Side-chain changes in a minibinder against HypA/HybF

The target was the hydrogenase nickel incorporation protein HypA/HybF from Bacteroidota, or possibly one domain of it: MIVKCKNCLPKEGIDIPDFAIAEKSKLMALTVQSPLHSTKYIIDNFKLSHRDAKYIVTHINKIYGQCNRCKFDHLDEEYMSCPECGALNFNWKTDNGGEI

The starting binder was a 94-residue miniprotein: SEKKIERKIKKVKKELEKELRKAYEKNGGNAKALLKALKKALRKGHRKLDSPYARPLPEKDVDRFFKSFAKKGPLTLSHFLSIFRFTFYFLFEP

Backbone model:
Amino acid sequence: MIVKCKNCLPKEGIDIPDFAIAEKSKLMALTVQSPLHSTKYIIDNFKLSHRDAKYIVTHINKIYGQCNRCKFDHLDEEYMSCPECGALNFNWKTDNGGEI
Amino acid sequence: SEKKIERKIKKVKKELEKELRKAYEKNGGNAKALLKALKKALRKGHRKLDSPYARPLPEKDVDRFFKSFAKKGPLTLSHFLSIFRFTFYFLFEP
């Protein structure tokens, strides 16, 4: 699927994999450890370029509903721009009852 | 322009890579010394570059990334430079 961030290159956006729920949870956990670990994981396992992997990792939310850039906390769609600051968010949920 | 900034980023990357090769020659695979050299090089990159492509990356995240490789034994020059190139790309390149 195509995702687009106004403040990122390439400006036309990137095509991202259809991540499974377990992969989303893994990427969220790795990003907490270090964004570099998450980036390397994407390159190695999804064979994306470093540019595209960096584009993904920098938009992963830390907490469902919270914008990755500002304090807005009412995000309610999986892939959306924050209504307050305009930042692209990968507003992923953990699996049911699971922790990151 | 964007082309001028991109040329500067590549020039600084080559300069810092040369400095890190010299640090490896002095220290070998000593993880503590190489991490110190890596962080010094990245701080120099921040001083020389005002990149519009920059992404925030606290030094603690660099530490964690580096240490995950250093736990596997003494670093080769190739592994050390790969860690630098990966981190530099994240910090400064589009």

All structures and outcomes here came from predictions of the interface, and none was measured.

The site lay mostly on target helices. It offered nonpolar surface at Pro35, Leu36, Ile43 and Val57, among the polar side chains of Gln33, Ser34, His37, Thr39, His50 and Thr58 and the positive charges of Lys40, Arg51 and Lys54. Target Leu9 and Lys11 sat in a loop. The binder approached mainly with helices 3 and 4 and the loop preceding helix 3. Each trial mutated the best design so far, called the parent sequence, and was judged against it.

1. Changing binder leucine 57 to lysine, arginine 64 to tyrosine and phenylalanine 65 to aspartate was predicted to be harmful. Leu57, in the loop, had rested on target Pro35 and Leu36, whereas lysine found no lasting partner. On helix 3, Tyr64 reached those two residues but gave up arginine's hydrogen bond to the target Gln33 backbone. Phe65 had covered target Leu36, His37 and Lys40, while aspartate only grazed Ser34, and the binder shifted. Replacing two nonpolar contacts with charges probably cost more than the tyrosine supplied, though the mutations were not separated.

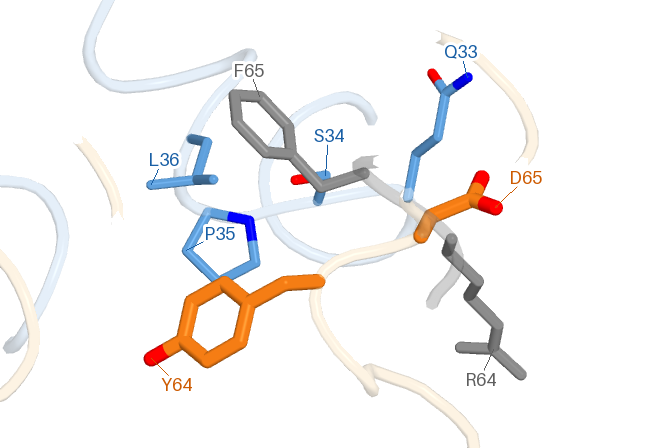
Phenylalanine 65 to aspartate and arginine 64 to tyrosine are shown near target Gln33, Ser34, Pro35 and Leu36, with old side chains gray, new ones orange and target residues blue. These views use one predicted model apiece and draw its polar contacts as dashes; the discussion ignores those that don't recur across predictions.

2. The calculation strongly disfavored aspartate 61 to leucine together with tyrosine 89 to proline. Asp61, on helix 3, had touched target Ser34 and Pro35, with a backbone hydrogen bond to Ser34, and Tyr89, on helix 4, had leaned on target His50. The variant could not be placed reliably. Proline lacks the amide hydrogen that a helix uses and may have distorted helix 4, but either mutation could have been responsible.

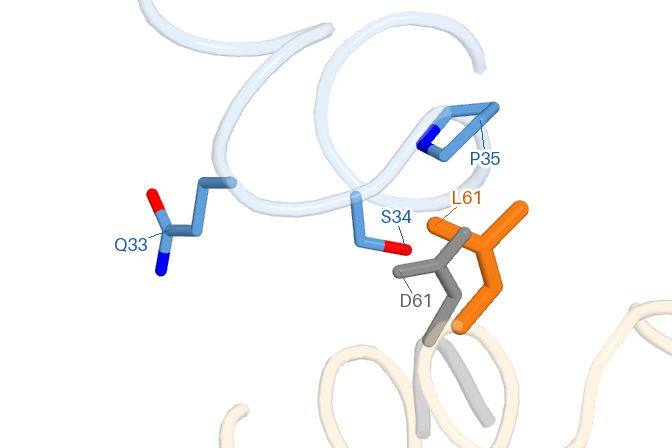
Aspartate 61 to leucine is overlaid on the parent pose beside target Gln33, Ser34 and Pro35.

3. Mutating tyrosine 53 to leucine and phenylalanine 90 to aspartate was expected to hurt. In the loop, Leu53 still met target Leu9 and added Cys8, but lost a backbone hydrogen bond to Lys54. On helix 4, Phe90 had spanned target Pro35, Leu36, Lys54 and Thr58. Aspartate offered only a salt bridge to Lys54, and the binder settled differently. The charge pair may have been a poor exchange for the ring's broad coverage.

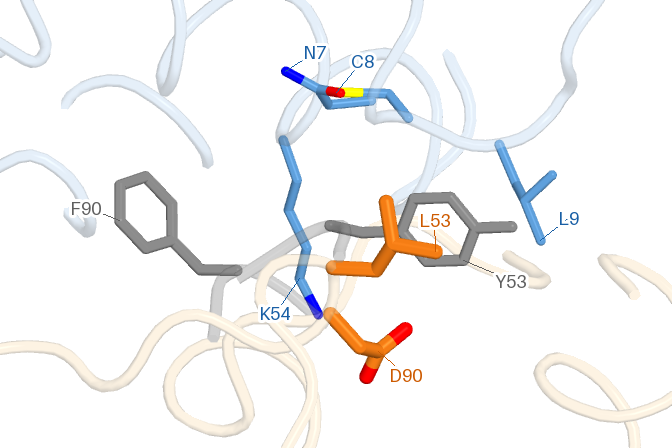
Phenylalanine 90 to aspartate and tyrosine 53 to leucine appear with target Cys8, Leu9 and Lys54.

4. Together, lysine 44 to glutamate, arginine 55 to lysine and phenylalanine 86 to leucine were predicted to be harmless but no improvement, so the parent sequence stayed. Position 44, on helix 2, had no stable target contact either way. In the loop, Lys55 remained against target Lys54 and Thr58, without arginine's hydrogen bond to Thr58. Phe86, on helix 4, had touched target Leu36, Thr39, Lys40, Ile43 and His50, and leucine kept only Lys40. Either that broad contact mattered less than it appeared to, or other changes offset its loss, such as a new hydrogen bond from binder Tyr89 to the target Arg51 backbone.

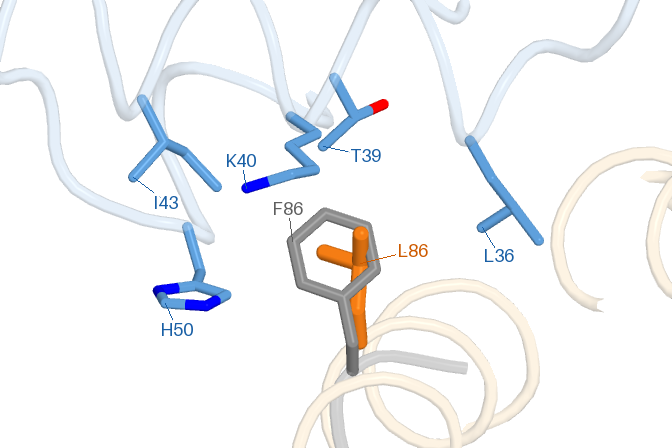
Phenylalanine 86 to leucine is shown among target Leu36, Thr39, Lys40, Ile43 and His50.

5. Phenylalanine 65 to arginine with phenylalanine 86 to methionine was predicted to be very harmful. Both rings had lain against target Leu36 and Lys40, and no dependable arrangement emerged with flexible chains in their place. Arginine may also have been unwelcome beside the positive Lys40, although this pair could not show which mutation mattered.

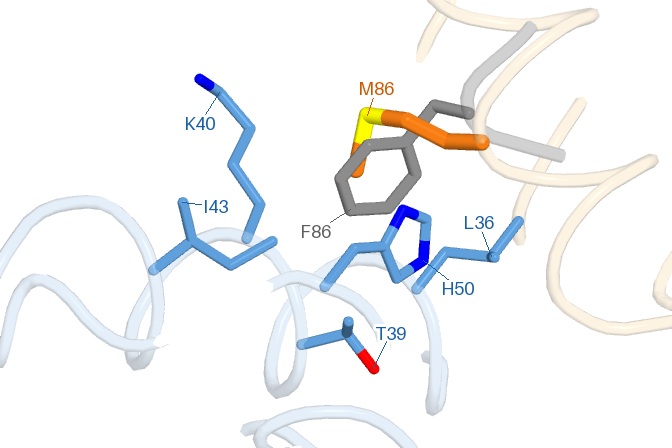
Phenylalanine 86 to methionine is overlaid on the parent pose near target Leu36, Lys40, Ile43 and His50.

6. Phenylalanine 86 to histidine with phenylalanine 90 to tryptophan was favored by the calculation, and both entered the parent sequence. His86 made a narrower contact, limited to target Lys40 and His50. Trp90 retained target Pro35, Leu36 and Lys54, including the backbone hydrogen bond to Lys54, and reached Thr39 and Val57 in place of Thr58. Binder Tyr89 gained contacts with target Arg51 and Lys54, while Asp61 lost its hydrogen bond to target Ser34. The larger indole ring plausibly filled this partly nonpolar surface better, but this trial alone could not assign the credit.

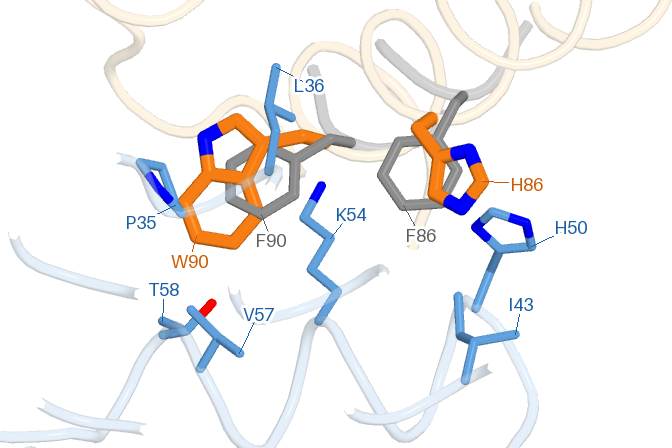
Phenylalanine 90 to tryptophan and phenylalanine 86 to histidine appear with target Pro35, Leu36, His50, Lys54 and Val57.

7. The single mutation phenylalanine 65 to lysine was expected to hurt badly. Without the ring against target Leu36, His37 and Lys40, the binder had no trustworthy placement. This tied the damage to position 65, though lost packing and repulsion from Lys40 were both possible causes.

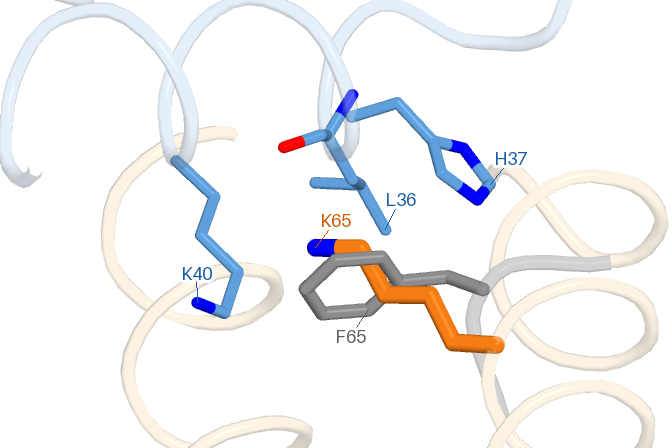
Phenylalanine 65 to lysine is overlaid on the parent pose beside target Leu36, His37 and Lys40.

8. The calculation heavily disfavored arginine 55 to methionine combined with phenylalanine 65 to glycine. Arg55 had touched target Lys54 and hydrogen-bonded to Thr58, but the variant's contacts were too uncertain to read. Glycine removed the side chain at 65 and tends to loosen helices, which could have been enough whatever the methionine did.

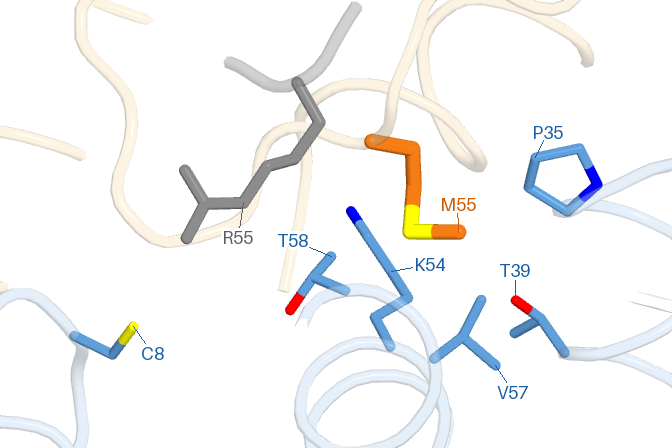
Arginine 55 to methionine is shown with target Lys54, Val57 and Thr58.

9. On its own, aspartate 61 to leucine was predicted to be very harmful. Leucine kept the contact with target Pro35 and lost the one with Ser34, a small change that did not explain so large an effect. A polar side chain may suit this spot beside the serine better than a greasy one.

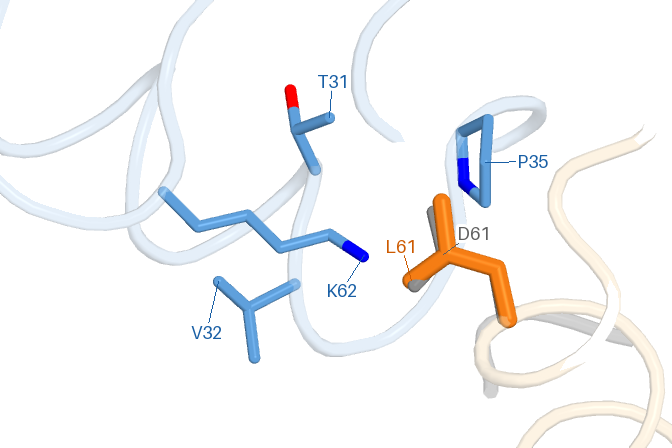
Aspartate 61 to leucine appears with target Thr31, Val32, Pro35 and Lys62.

10. Changing leucine 57 to isoleucine, aspartate 61 to histidine and tyrosine 89 to leucine was expected to hurt. Ile57 preserved the contacts with target Pro35 and Leu36, and His61 held Ser34 and Pro35 while restoring a backbone hydrogen bond to Ser34. Leu89 kept target His50 and its backbone bond to Lys54, but no longer lay against Arg51 and Lys54 or bonded to the Arg51 backbone. Binder His86 and Trp90 also lost target His50 and Thr39, respectively. The losses clustered on helix 4, suggesting without proving that the tyrosine mattered.

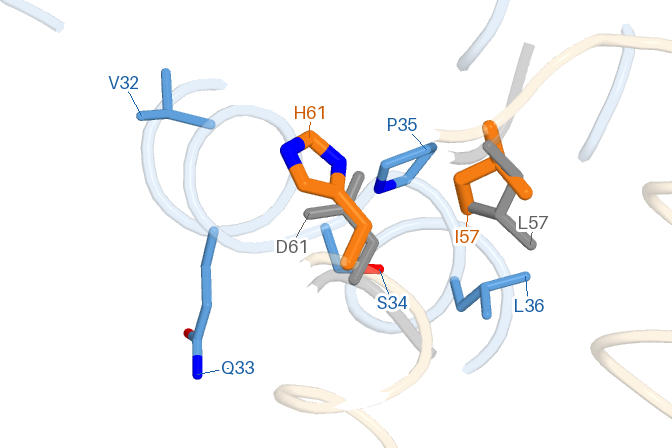
Aspartate 61 to histidine and leucine 57 to isoleucine are shown beside target Ser34, Pro35 and Leu36.

11. Threonine 87 to arginine was strongly disfavored by the calculation. Thr87, on helix 4, had sat against target Leu36, and the variant yielded no credible docking. A long, charged side chain probably could not fit where a compact one had met nonpolar surface.

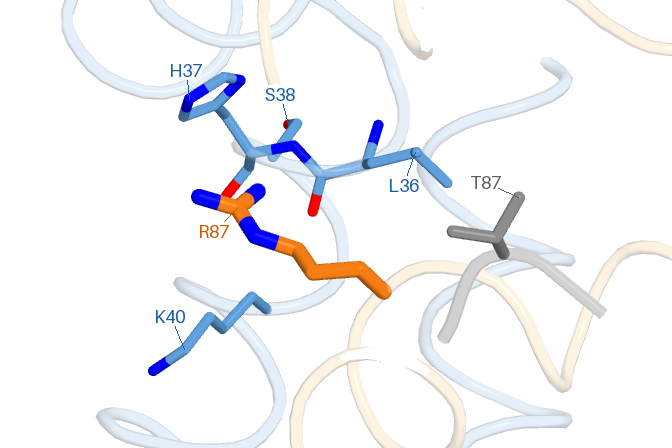
Threonine 87 to arginine is overlaid on the parent pose near target Leu36, His37, Ser38 and Lys40.

12. Returning tryptophan 90 to phenylalanine was predicted to be harmful. The smaller ring recovered target Thr58 but lost Thr39 and Val57, and the return of binder Asp61's backbone hydrogen bond to target Ser34 did not compensate. Because His86 stayed in place, this trial isolated tryptophan's advantage, which likely came from its wider reach.

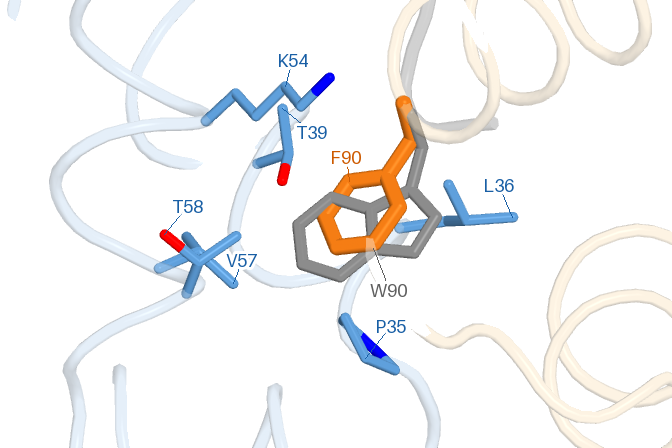
Tryptophan 90 to phenylalanine appears among target Pro35, Leu36, Thr39, Lys54, Val57 and Thr58.

13. Histidine 86 to serine with glutamate 93 to phenylalanine was expected to hurt greatly. His86 had touched target Lys40 and His50, and Glu93, in the binder's tail, had made a backbone hydrogen bond to target Lys54. The new complex was too uncertain to interpret. Serine may have been too short, or the added ring may have disturbed the tail.

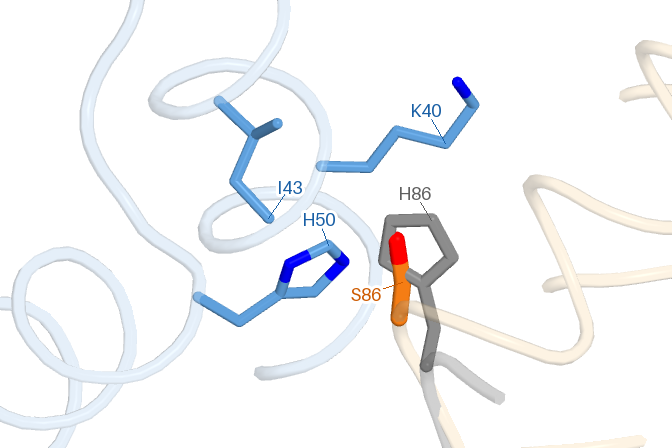
Histidine 86 to serine is shown with target Lys40, Ile43 and His50.

14. Glutamate 93 to glycine was predicted to be helpful and was carried forward. The backbone hydrogen bond to target Lys54 survived, since it needed no side chain. Elsewhere, binder Arg55 lost its hydrogen bond to target Thr58, and Tyr89 lost its contacts with target Arg51, so the contacts did not account for the gain. Glycine's flexibility may have let the tail sit with less strain.

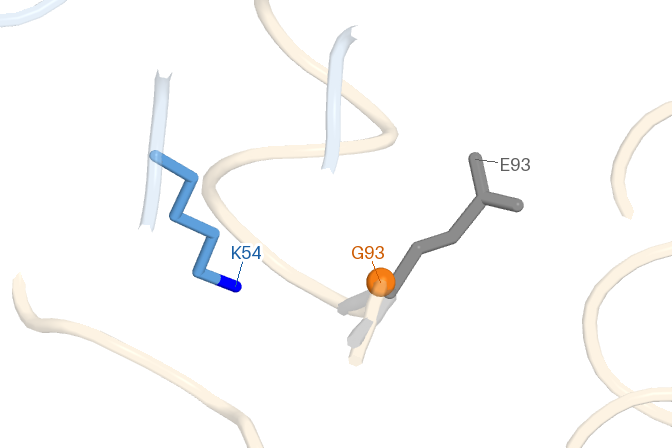
Glutamate 93 to glycine appears beside target Lys54.

15. The calculation strongly disfavored glutamate 2 to threonine paired with phenylalanine 69 to tyrosine. Glu2, on helix 1, had touched target Leu9 and formed a salt bridge with Lys11, whereas threonine merely brushed Leu9. On helix 3, Tyr69 met target Lys40 as phenylalanine had. Binder His86 gained a hydrogen bond to target His50, and Trp90 exchanged target Thr39 for Thr58. The missing salt bridge was a plausible cause, but the tyrosine could not be ruled out.

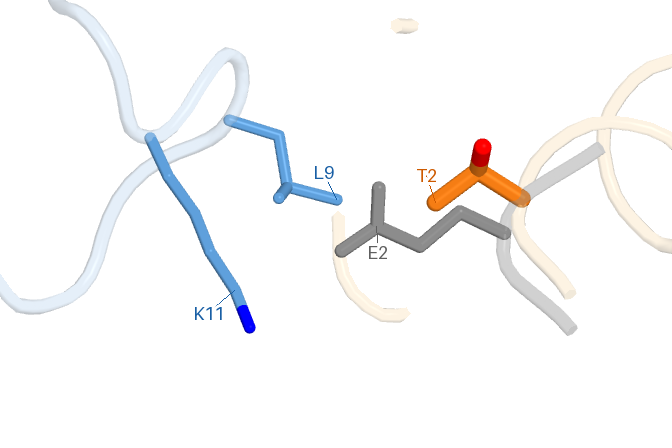
Glutamate 2 to threonine is shown with target Leu9 and Lys11.

16. Phenylalanine 65 to methionine was predicted to be very harmful. Although methionine is nonpolar and uncharged, the binder again had no reliable position. Charge alone therefore could not explain the sensitivity of position 65, and the surface formed by target Leu36, His37 and Lys40 seemed to need a flat, rigid ring.

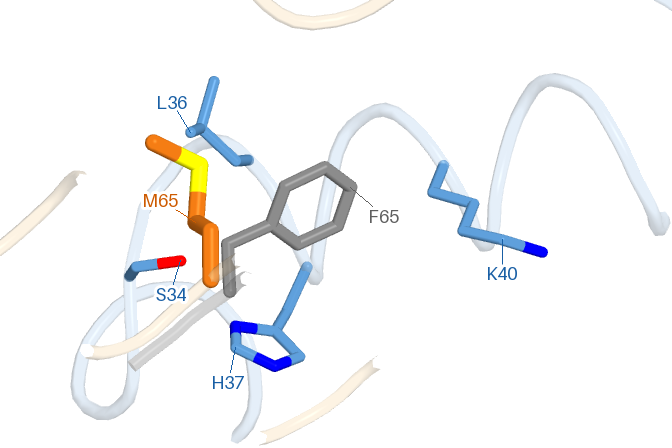
Phenylalanine 65 to methionine is overlaid on the parent pose beside target Leu36, His37 and Lys40.

17. Mutating arginine 55 to glutamine, phenylalanine 69 to glutamate and lysine 72 to serine was expected to help, and all three joined the parent sequence. Gln55 kept the contacts with target Lys54 and Thr58 without carrying a positive charge. Glu69 stayed against target Lys40 and added a salt bridge to it. Loop position 72 had no lasting target contact before or after, and binder Trp90 picked up target Thr58. Each mutation made the binder less positive, which probably suited this lysine-bearing site, but none was tested alone.

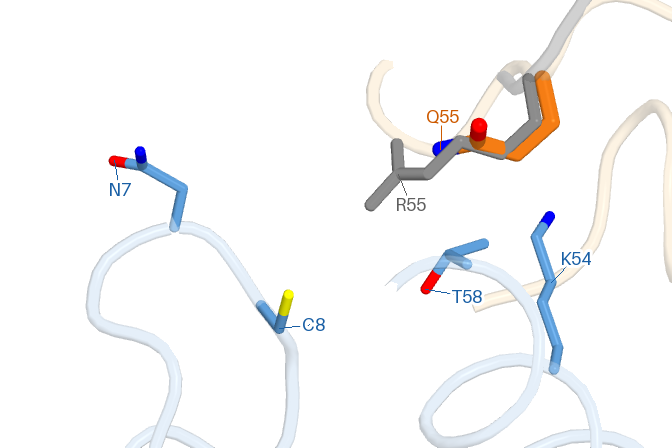
Arginine 55 to glutamine appears with target Asn7, Cys8, Lys54 and Thr58.

18. Serine 68 to glutamate, glutamate 69 to lysine and threonine 87 to valine were together heavily disfavored by the calculation. On helix 3, Glu68 still touched target His37 but lacked serine's hydrogen bond. Lys69 lost the salt bridge and scarcely reached target Lys40, consistent with repulsion between like charges. Val87 kept its contact with target Leu36. Binder Asp61 gained hydrogen bonds to target Ser34 and Leu36, but binder Tyr53, Gln55 and Leu57 each lost a contact, so the disturbance appeared to spread beyond the mutated positions.

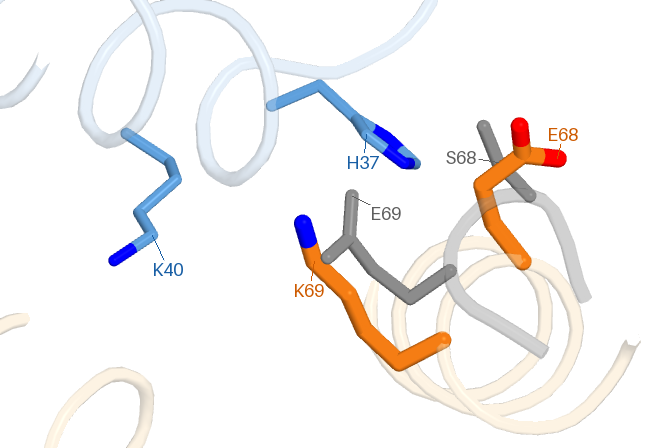
Serine 68 to glutamate and glutamate 69 to lysine are shown beside target His37 and Lys40.

The best design came from trial 17 and was strongly favored over the start by the calculation. It carried Gln55, Glu69, Ser72, His86, Trp90 and Gly93, and its interface was predicted with confidence.

Its sequence was: SEKKIERKIKKVKKELEKELRKAYEKNGGNAKALLKALKKALRKGHRKLDSPYAQPLPEKDVDRFFKSEAKSGPLTLSHFLSIFRHTFYWLFGP

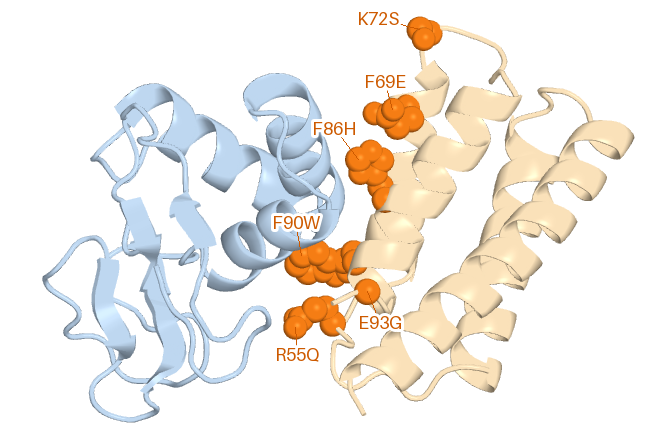
The whole final complex is shown with the target pale blue, the binder pale orange and the side chains that differ from the start as orange spheres.

The predictions favored a binder with two aromatic anchors around target Leu36: phenylalanine at 65, which also met His37 and Lys40, and tryptophan at 90, which extended across Pro35, Thr39, Lys54, Val57 and Thr58. Single mutations supported both choices, as they did aspartate over leucine at 61 and compact threonine over arginine at 87. The best design also kept binder Leu57 on the nonpolar patch and Tyr89 against target His50.

Around that core, the predictions favored glycine at binder position 93, where the backbone made the contact. On the weaker evidence of combined mutations, they favored glutamates at 69 and 2, toward target Lys40 and Lys11, neutral glutamine at 55, and serine at 68 to hydrogen-bond with target His37. Binder position 86 appeared more forgiving, accepting leucine or histidine alongside other changes. The things to avoid were losing the ring at 65, even to methionine, shrinking the ring at 90, and placing leucine at 61 or arginine at 87. Proline within helix 4 and positive charge facing target Lys40 were probably liabilities too.